The surface of TtuA that this binder covers is mostly helical. Leucines, methionines and other nonpolar side chains make up much of it, with a few charged residues among them. TtuA is an HTH-type transcriptional regulator from Pseudomonadota, and the sequence used here may be just one domain of it.

Target: MTHLLNEMSGLIAFVRTVEVGSFSAAARDLKTSPSAISKSVGRLEKLVGSRLFLRSTRALTLTPDGQMLFERIGPLLRELDASDDGLSSSSGLL

The binder is a 65-residue miniprotein with two helices joined by a loop.

Starting design: NKKKKKKKMLAAILALMLKFLKIMFEKSKKNGSEETKKKFKKIYKKAQKSFMDIMKEIEEEEKNQ

Every structure and binding effect described here is computed, and none is measured. Each step applies mutations to the best binder so far, called the template. The first template is the starting design, which has no well-defined position on the target.

Step 1 introduces Leu16→Ile/Ser50→Glu and is predicted to improve binding. The binder now settles into place. Ile16, on its first helix, lies against the target's Glu7, Met8 and Leu47, while Glu50, on its second, forms a salt bridge with the target's Arg72. A carboxylate complements arginine in a way that serine's short, neutral side chain cannot, although either mutation could account for the gain. Both enter the template.

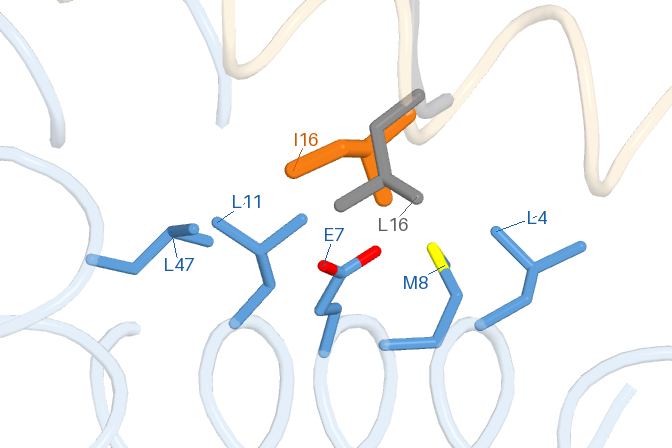
Leu16→Ile near target Glu7, Met8 and Leu47, with the old side chain gray, the new one orange and target residues blue. Each close-up shows one of several predicted models, with close polar atoms joined by dashes; the text follows the consensus of the predictions, so the two can differ.

In step 2, Phe20→Leu/Phe40→Leu/Ile43→Leu gives a much poorer predicted binder, with no reliable placement. In the template, Phe20 touches target Leu4, Leu5 and Met8, Phe40 touches target Leu80 and Asp85, and Ile43 touches target Glu79 and Leu80. Leucine keeps all three sites nonpolar, so the loss may be a matter of size or shape.

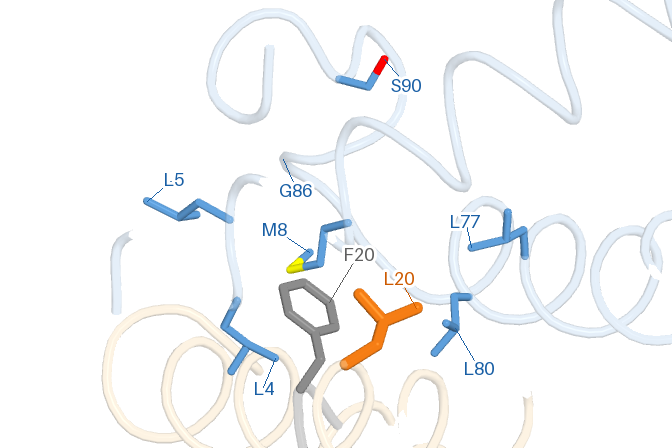
Phe20→Leu, with target Leu4, Leu5 and Met8.

Step 3 tries Phe20→Leu/Ile43→Leu, which is also predicted to impair binding severely. The binder again fails to settle, even with Phe40 intact. Shrinking the side chain beside target Met8 and reshaping the one beside target Leu80 are together enough to cause the loss.

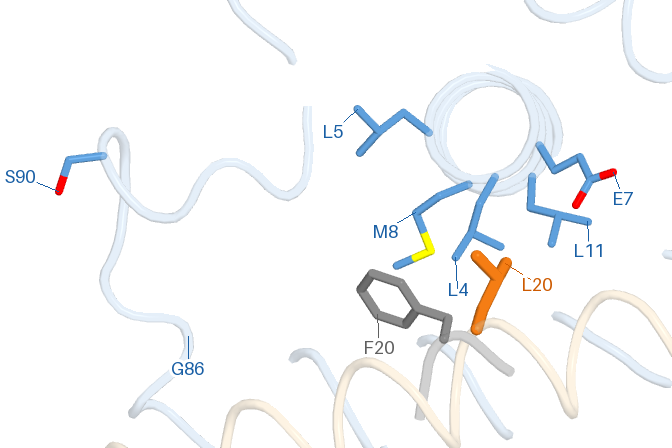
Phe20→Leu among target Leu4, Leu5, Met8 and Leu11.

With Lys19→Val/Thr36→Arg, step 4 yields a far poorer predicted binder. The template rests Lys19 on target Leu4 and Thr36 on target Asp85. Valine near a leucine and arginine near an aspartate both look chemically reasonable, yet no dependable complex emerges, and the old contacts do not explain why.

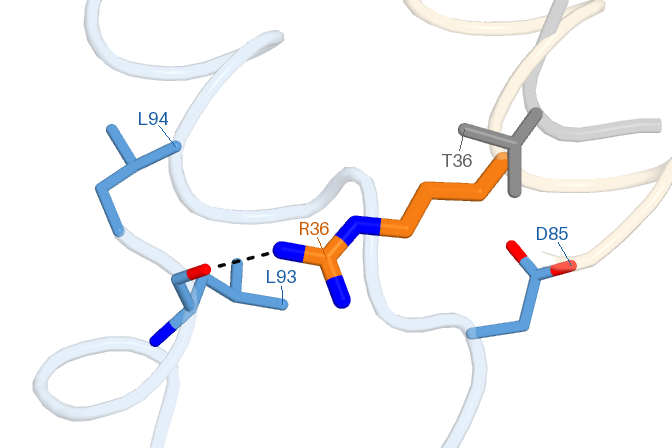
Thr36→Arg, with target Asp85, Leu93 and Leu94.

Step 5, Leu10→Tyr/Leu14→Ile/Ile16→Leu/Ala47→His, is predicted to impair binding greatly and leaves the binder's position uncertain. In the template, Leu10 meets target Arg72 and Ile73, Leu14 shares that Ile73, Ile16 lies by target Met8, and Ala47 grazes target Leu76. The new rings at binder positions 10 and 47 might crowd the target helix, but no single mutation can be blamed.

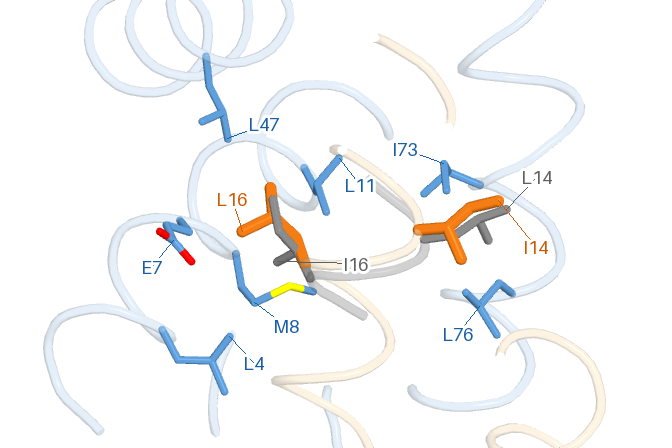
Ile16→Leu/Leu14→Ile, with target Met8, Leu47 and Ile73.

Leu14→Lys/Phe40→Leu, in step 6, makes a better predicted binder. Lys14 gives up the contact with target Ile73, and Leu40 only brushes target Leu80 and Ser83, where phenylalanine lay against Leu80 and Asp85. Elsewhere, binder Ala12 gains target Val48, Ile16 gains target Leu11, and Met24 gains target Leu80. Binder Leu10 leaves target Arg72 and Ile73, and binder Ile13 leaves target Leu11. The benefit may come from this redistribution of packing, since both mutated sites touch the target less. The pair is carried forward.

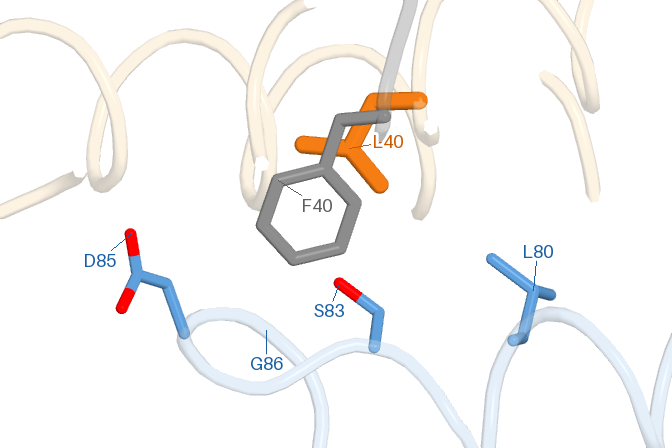
Phe40→Leu, with target Leu80, Ser83 and Asp85.

Step 7 combines Lys8→Ala/Ile16→Leu/Lys19→Val, and the result is a much poorer predicted binder that cannot be placed with confidence. Binder Lys8 has no lasting contact to lose. Suspicion therefore falls on Ile16, set against target Glu7, Met8, Leu11 and Leu47, and on Lys19, against target Leu4. The new side chains may fit this particular arrangement badly.

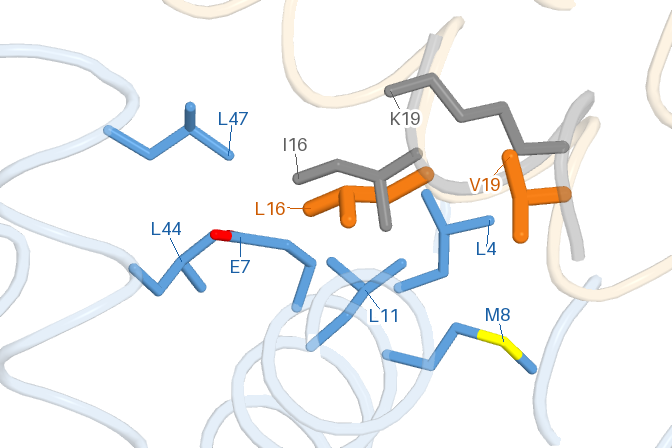
Ile16→Leu/Lys19→Val, with target Leu4, Met8, Leu11 and Leu47.

In step 8, Lys19→Val/Ile23→Tyr/Thr36→Arg is predicted to improve binding. The binder shifts on the target. Ile23 touched target Leu4, whereas the larger Tyr23 reaches target Met8, Leu80, Leu87 and Leu93. Val19 keeps target Leu4 and adds Glu7 and Met8. Arg36 replaces a glancing contact with target Ser83 by a salt bridge to target Asp84. Binder Met9 and Ile13 pick up target Met68, and Ile13 also meets target Arg72, while Ile16 moves off target Glu7, Met8 and Leu47.

Val19 and Arg36 fared badly in step 4, so the tyrosine may favor a placement that suits them. The template has also changed since then, which prevents crediting Tyr23 alone. All three mutations are kept.

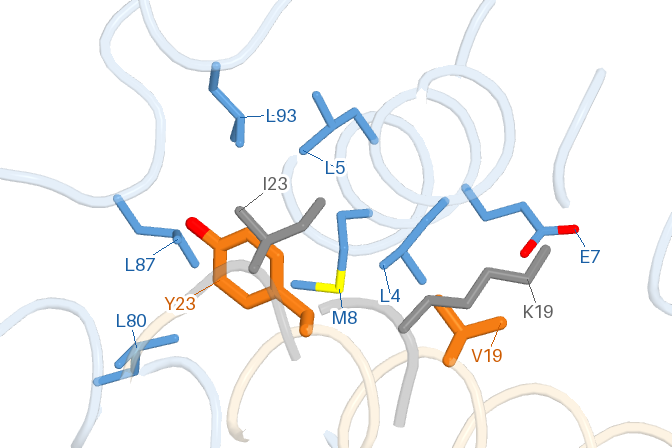
Ile23→Tyr/Lys19→Val, with the old binder laid onto the new pose, near target Leu4, Met8 and Leu80.

Step 9 brings Ala15→Met/Ile16→Leu/Asn31→Thr/Lys63→Ala and gives a better predicted binder. Met15 reaches target Leu47, with which alanine made no steady contact. Leu16 retains isoleucine's current partners, target Leu11, Leu44 and Leu69, and adds Val48. Binder positions 31 and 63 stay clear of the target, and binder Lys27 loses its contact with target Asp84. Fuller coverage of the nonpolar patch is a plausible source of the gain. Leu16 appeared in losing variants before the shift, so its value may depend on its surroundings. All four mutations join the template.

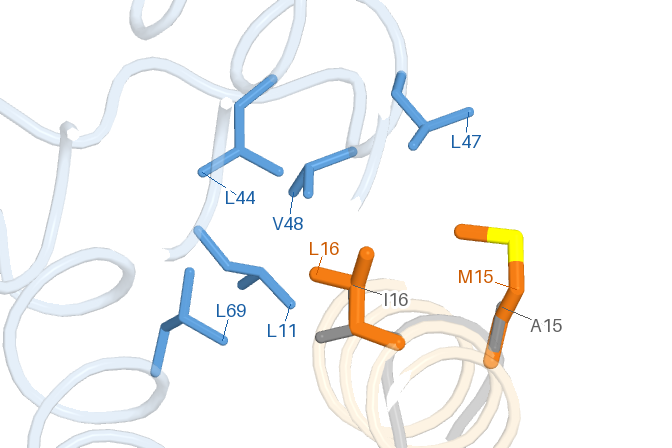
Ile16→Leu/Ala15→Met, with target Leu11, Leu44, Leu47, Val48 and Leu69.

Step 10 tests Ala12→Gln/Phe20→Trp/Lys27→Leu/Ile43→Leu, which is predicted to impair binding sharply. No clear complex remains. In the template, Ala12 faces target Val48, Phe20 now sits among target Met8, Leu76 and Leu77, and Lys27 and Ile43 both touch target Leu80. Polar glutamine and bulky tryptophan could each be awkward in these nonpolar sites, though their effects cannot be separated from the rest.

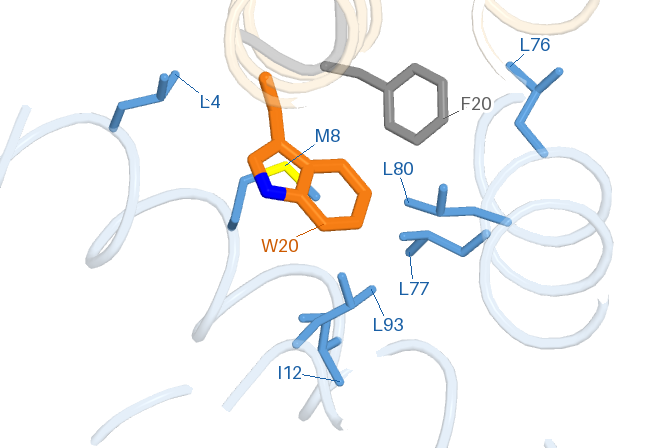
Phe20→Trp, laid onto the earlier pose, with target Met8, Leu76 and Leu77.

Met17→Leu/Phe20→Leu, in step 11, leaves predicted binding about the same. Leu17 holds target Ile73 but lacks methionine's contacts with Arg72 and Leu76. Leu20 holds target Met8 and Leu76 but misses Leu77. Binder Ile13 gains target Ile73, perhaps compensating, while binder Lys27 leaves target Leu80. An aromatic ring at binder position 20 is thus dispensable in this combination. With no gain, the template stays as it is.

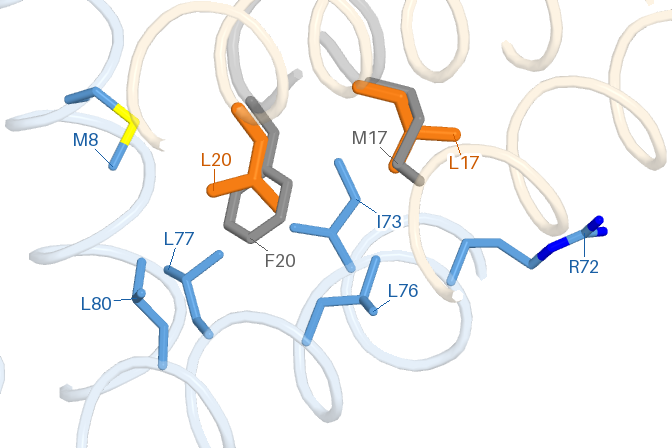
Phe20→Leu/Met17→Leu, with target Met8, Ile73, Leu76 and Leu77.

In step 12, Lys22→Ala/Ile43→Leu/Gln48→Glu produces a far poorer predicted binder without a settled position. Alanine removes most of the side chain that rested on target Leu4, and leucine alters the branching against target Glu79 and Leu80. Binder Gln48 has no steady partner on the target, making the other two mutations likelier causes.

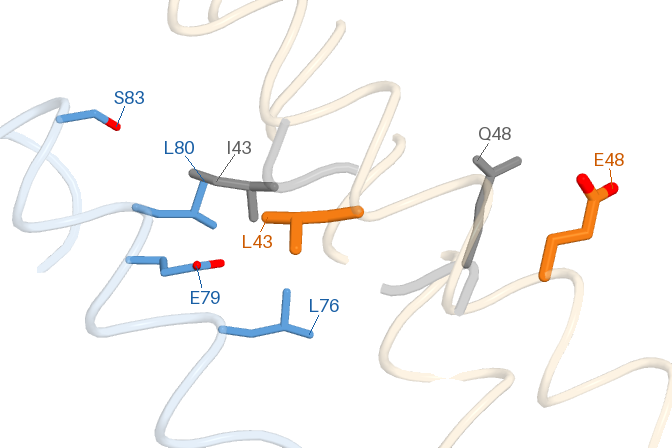
Ile43→Leu/Gln48→Glu, with target Leu76, Glu79 and Leu80.

Step 13, Lys8→Met/Met15→Ile/Leu16→Val/Lys46→Glu, is predicted to impair binding heavily, and the placement becomes unreliable. Binder position 8 makes no lasting contact, but Met15 covers target Leu47 and Leu16 fills the cluster around target Leu11 and Leu44. Shorter replacements may leave gaps there. Binder Lys46 also forms a salt bridge with target Glu79, so glutamate would exchange attraction for repulsion.

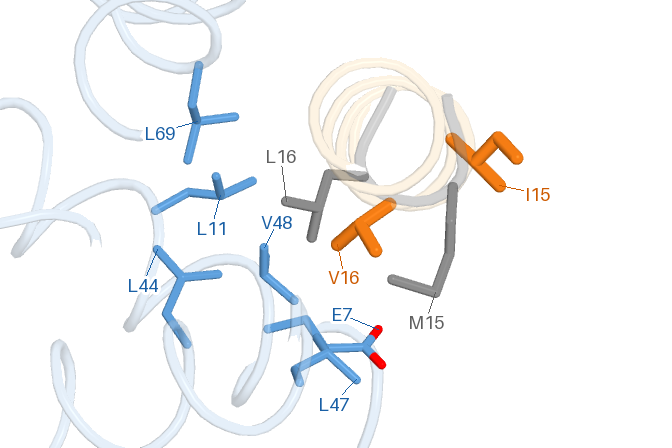
Leu16→Val/Met15→Ile, laid onto the earlier pose, with target Leu11, Leu44 and Leu47.

A much poorer predicted binder comes from Lys6→Leu/Met17→Leu/Ile54→Val in step 14. It has no well-defined complex. Binder Lys6 lies away from the interface, whereas Met17 and Ile54 both lean on target Arg72. Leu17 was tolerated in step 11 despite losing that contact, so shortening both side chains may strip too much packing from the arginine.

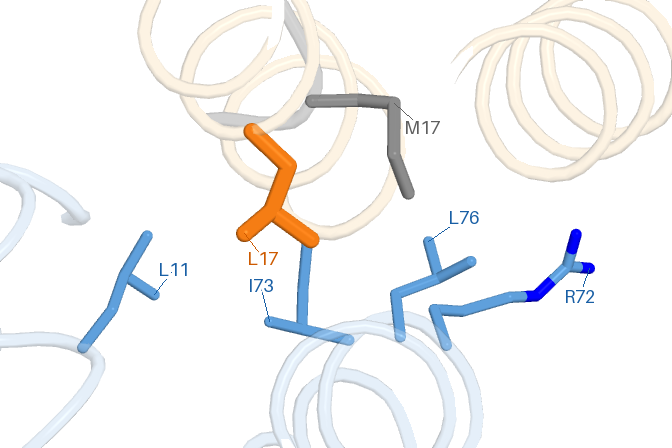
Met17→Leu, laid onto the earlier pose, with target Arg72, Ile73 and Leu76.

Step 15 applies Lys22→Ala/Glu26→Met/Arg36→Ile/Ile43→Leu and is predicted to impair binding severely, again with no trustworthy placement. All four original residues touch the target, at Leu4, Met1, Asp84 and the Glu79–Leu80 pair respectively. The clearest chemical cost is at binder position 36, where isoleucine cannot form a salt bridge, but the other changes may matter as much.

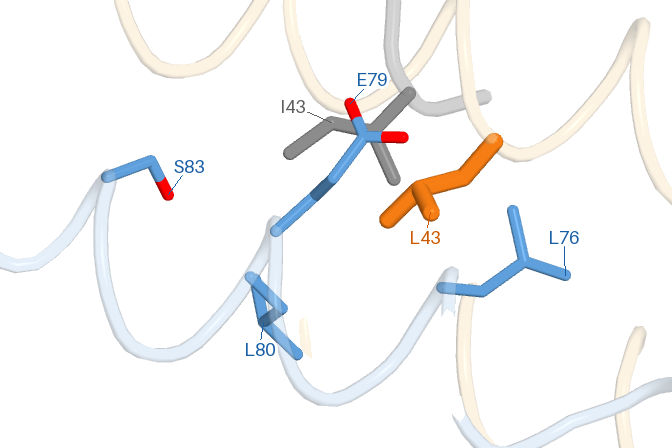
Ile43→Leu, laid onto the earlier pose, with target Glu79, Leu80 and Ser83.

With Met17→Gly/Ile43→Lys/Ile54→Trp, step 16 gives a far poorer predicted binder that does not settle. Glycine removes the side chain spanning target Arg72, Ile73 and Leu76, and it tends to destabilize helices. Lysine puts a charge near target Leu80, and tryptophan adds bulk beside target Arg72. Any of these could disrupt the fit.

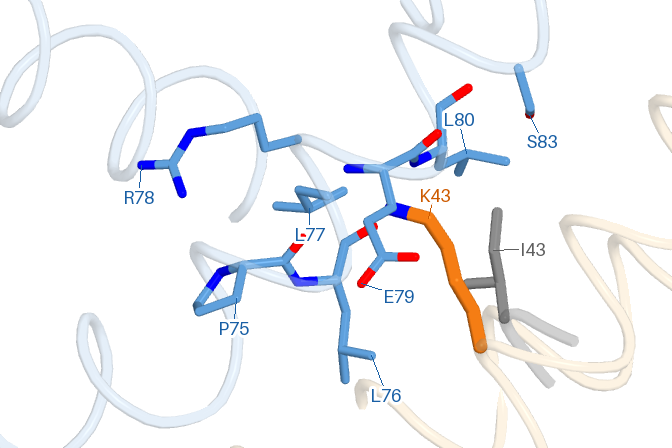
Ile43→Lys, laid onto the earlier pose, with target Leu76, Glu79 and Leu80.

In step 17, Met17→Leu/Glu26→Met is predicted to impair binding greatly, leaving the complex undefined. The mutations affect Met17's packing along target Arg72, Ile73 and Leu76, and Glu26's contact with target Met1. Since Leu17 was tolerated alongside Leu20, either it needs that partner or Met26 is harmful. The contacts do not decide between these readings.

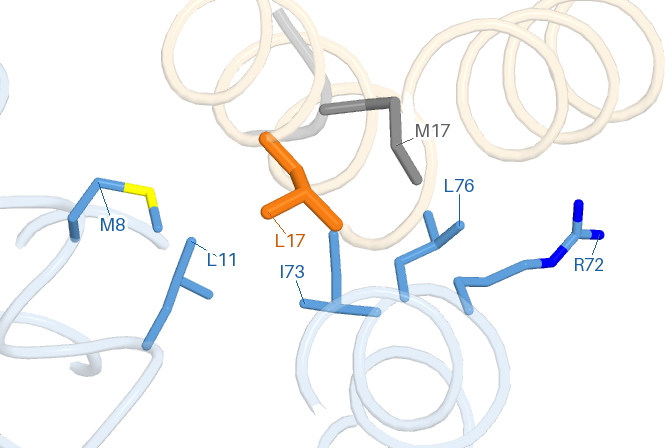
Met17→Leu, laid onto the earlier pose, with target Arg72, Ile73 and Leu76.

Ile43→Leu/Gln65→Met, in step 18, makes a much poorer predicted binder. This time the complex can be examined. Leu43 keeps target Glu79 and Leu80 and even adds Leu76, while binder position 65 stays off the target. However, binder Lys27 loses target Leu80, and binder Glu50 no longer lies against target Arg72. Leucine's different branching may disturb how the two helices sit. This is the strongest evidence for keeping Ile43, although the mutation is never tested alone.

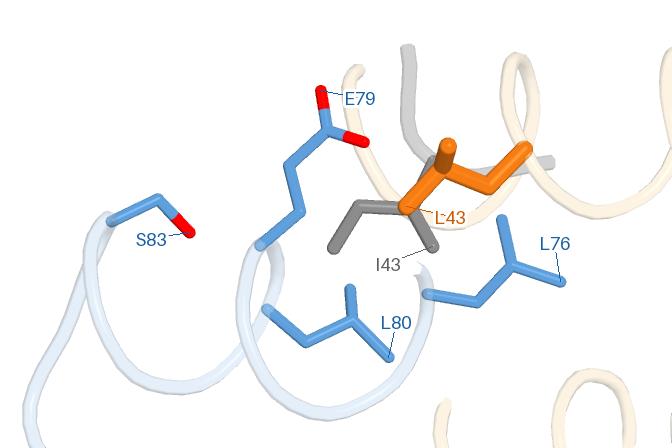
Ile43→Leu, with target Leu76, Glu79, Leu80 and Ser83.

Step 19 introduces Leu16→Phe/Ile43→Tyr/Glu50→Asn/Asp53→His, which is predicted to impair binding sharply and yields no convincing placement. Aromatic rings may be too large for the sites beside target Leu11 and Leu80. Neutral asparagine cannot maintain the salt bridge to target Arg72, and histidine removes another negative charge that just touched the same arginine.

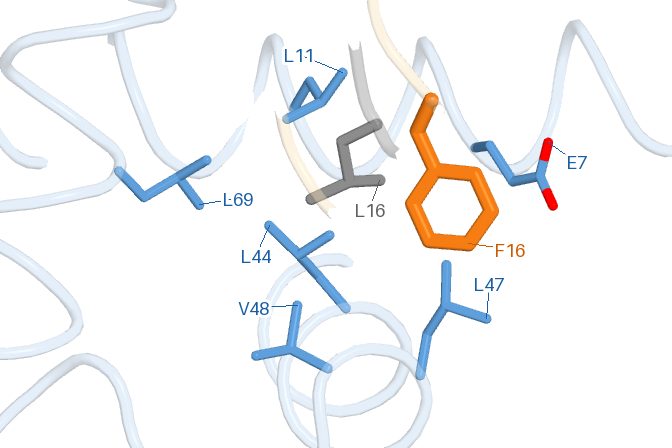
Leu16→Phe, laid onto the earlier pose, with target Leu11, Leu44, Val48 and Leu69.

The best design is the template from step 9, a far better predicted binder than the start, with a confidently modelled interface. It carries Leu14→Lys/Ala15→Met/Lys19→Val/Ile23→Tyr/Asn31→Thr/Thr36→Arg/Phe40→Leu/Ser50→Glu/Lys63→Ala, and position 16 has returned to leucine.

Final design: NKKKKKKKMLAAIKMLMLVFLKYMFEKSKKTGSEERKKKLKKIYKKAQKEFMDIMKEIEEEEANQ

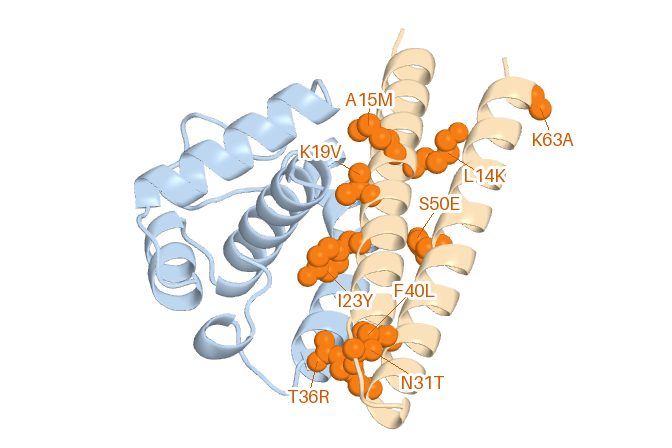
The final complex, with the target pale blue, the binder pale orange and side chains that differ from the start as orange spheres.

Against this target, the predictions favor a first helix that lays nonpolar side chains across the leucine-rich surface. Binder Ala12, Met15 and Leu16 cover the patch formed by target Leu11, Leu44, Leu47, Val48 and Leu69. Binder Ile13, Met17 and Phe20 follow the target helix from Met68 to Leu77. A compact Val19 sits by target Leu4 and Met8, and a large aromatic Tyr23 spans target Leu5, Met8 and Leu80.

On the second helix, the predictions favor isoleucine at position 43, against target Glu79 and Leu80, with complementary charges around it. Binder Arg36 pairs with target Asp84 and Lys46 with target Glu79. Binder Glu50 and Glu57 both pair with target Arg72, which Ile54 also touches.

The predictions weigh against replacing Ile43, even with leucine, since every variant that does so fares much worse. They also disfavor combinations that remove the salt bridges, shorten the packing around target Arg72, or put larger rings at binder positions 16 and 20. These preferences come from grouped mutations and can depend on the template, as the changing fortunes of Leu16, Val19 and Arg36 show.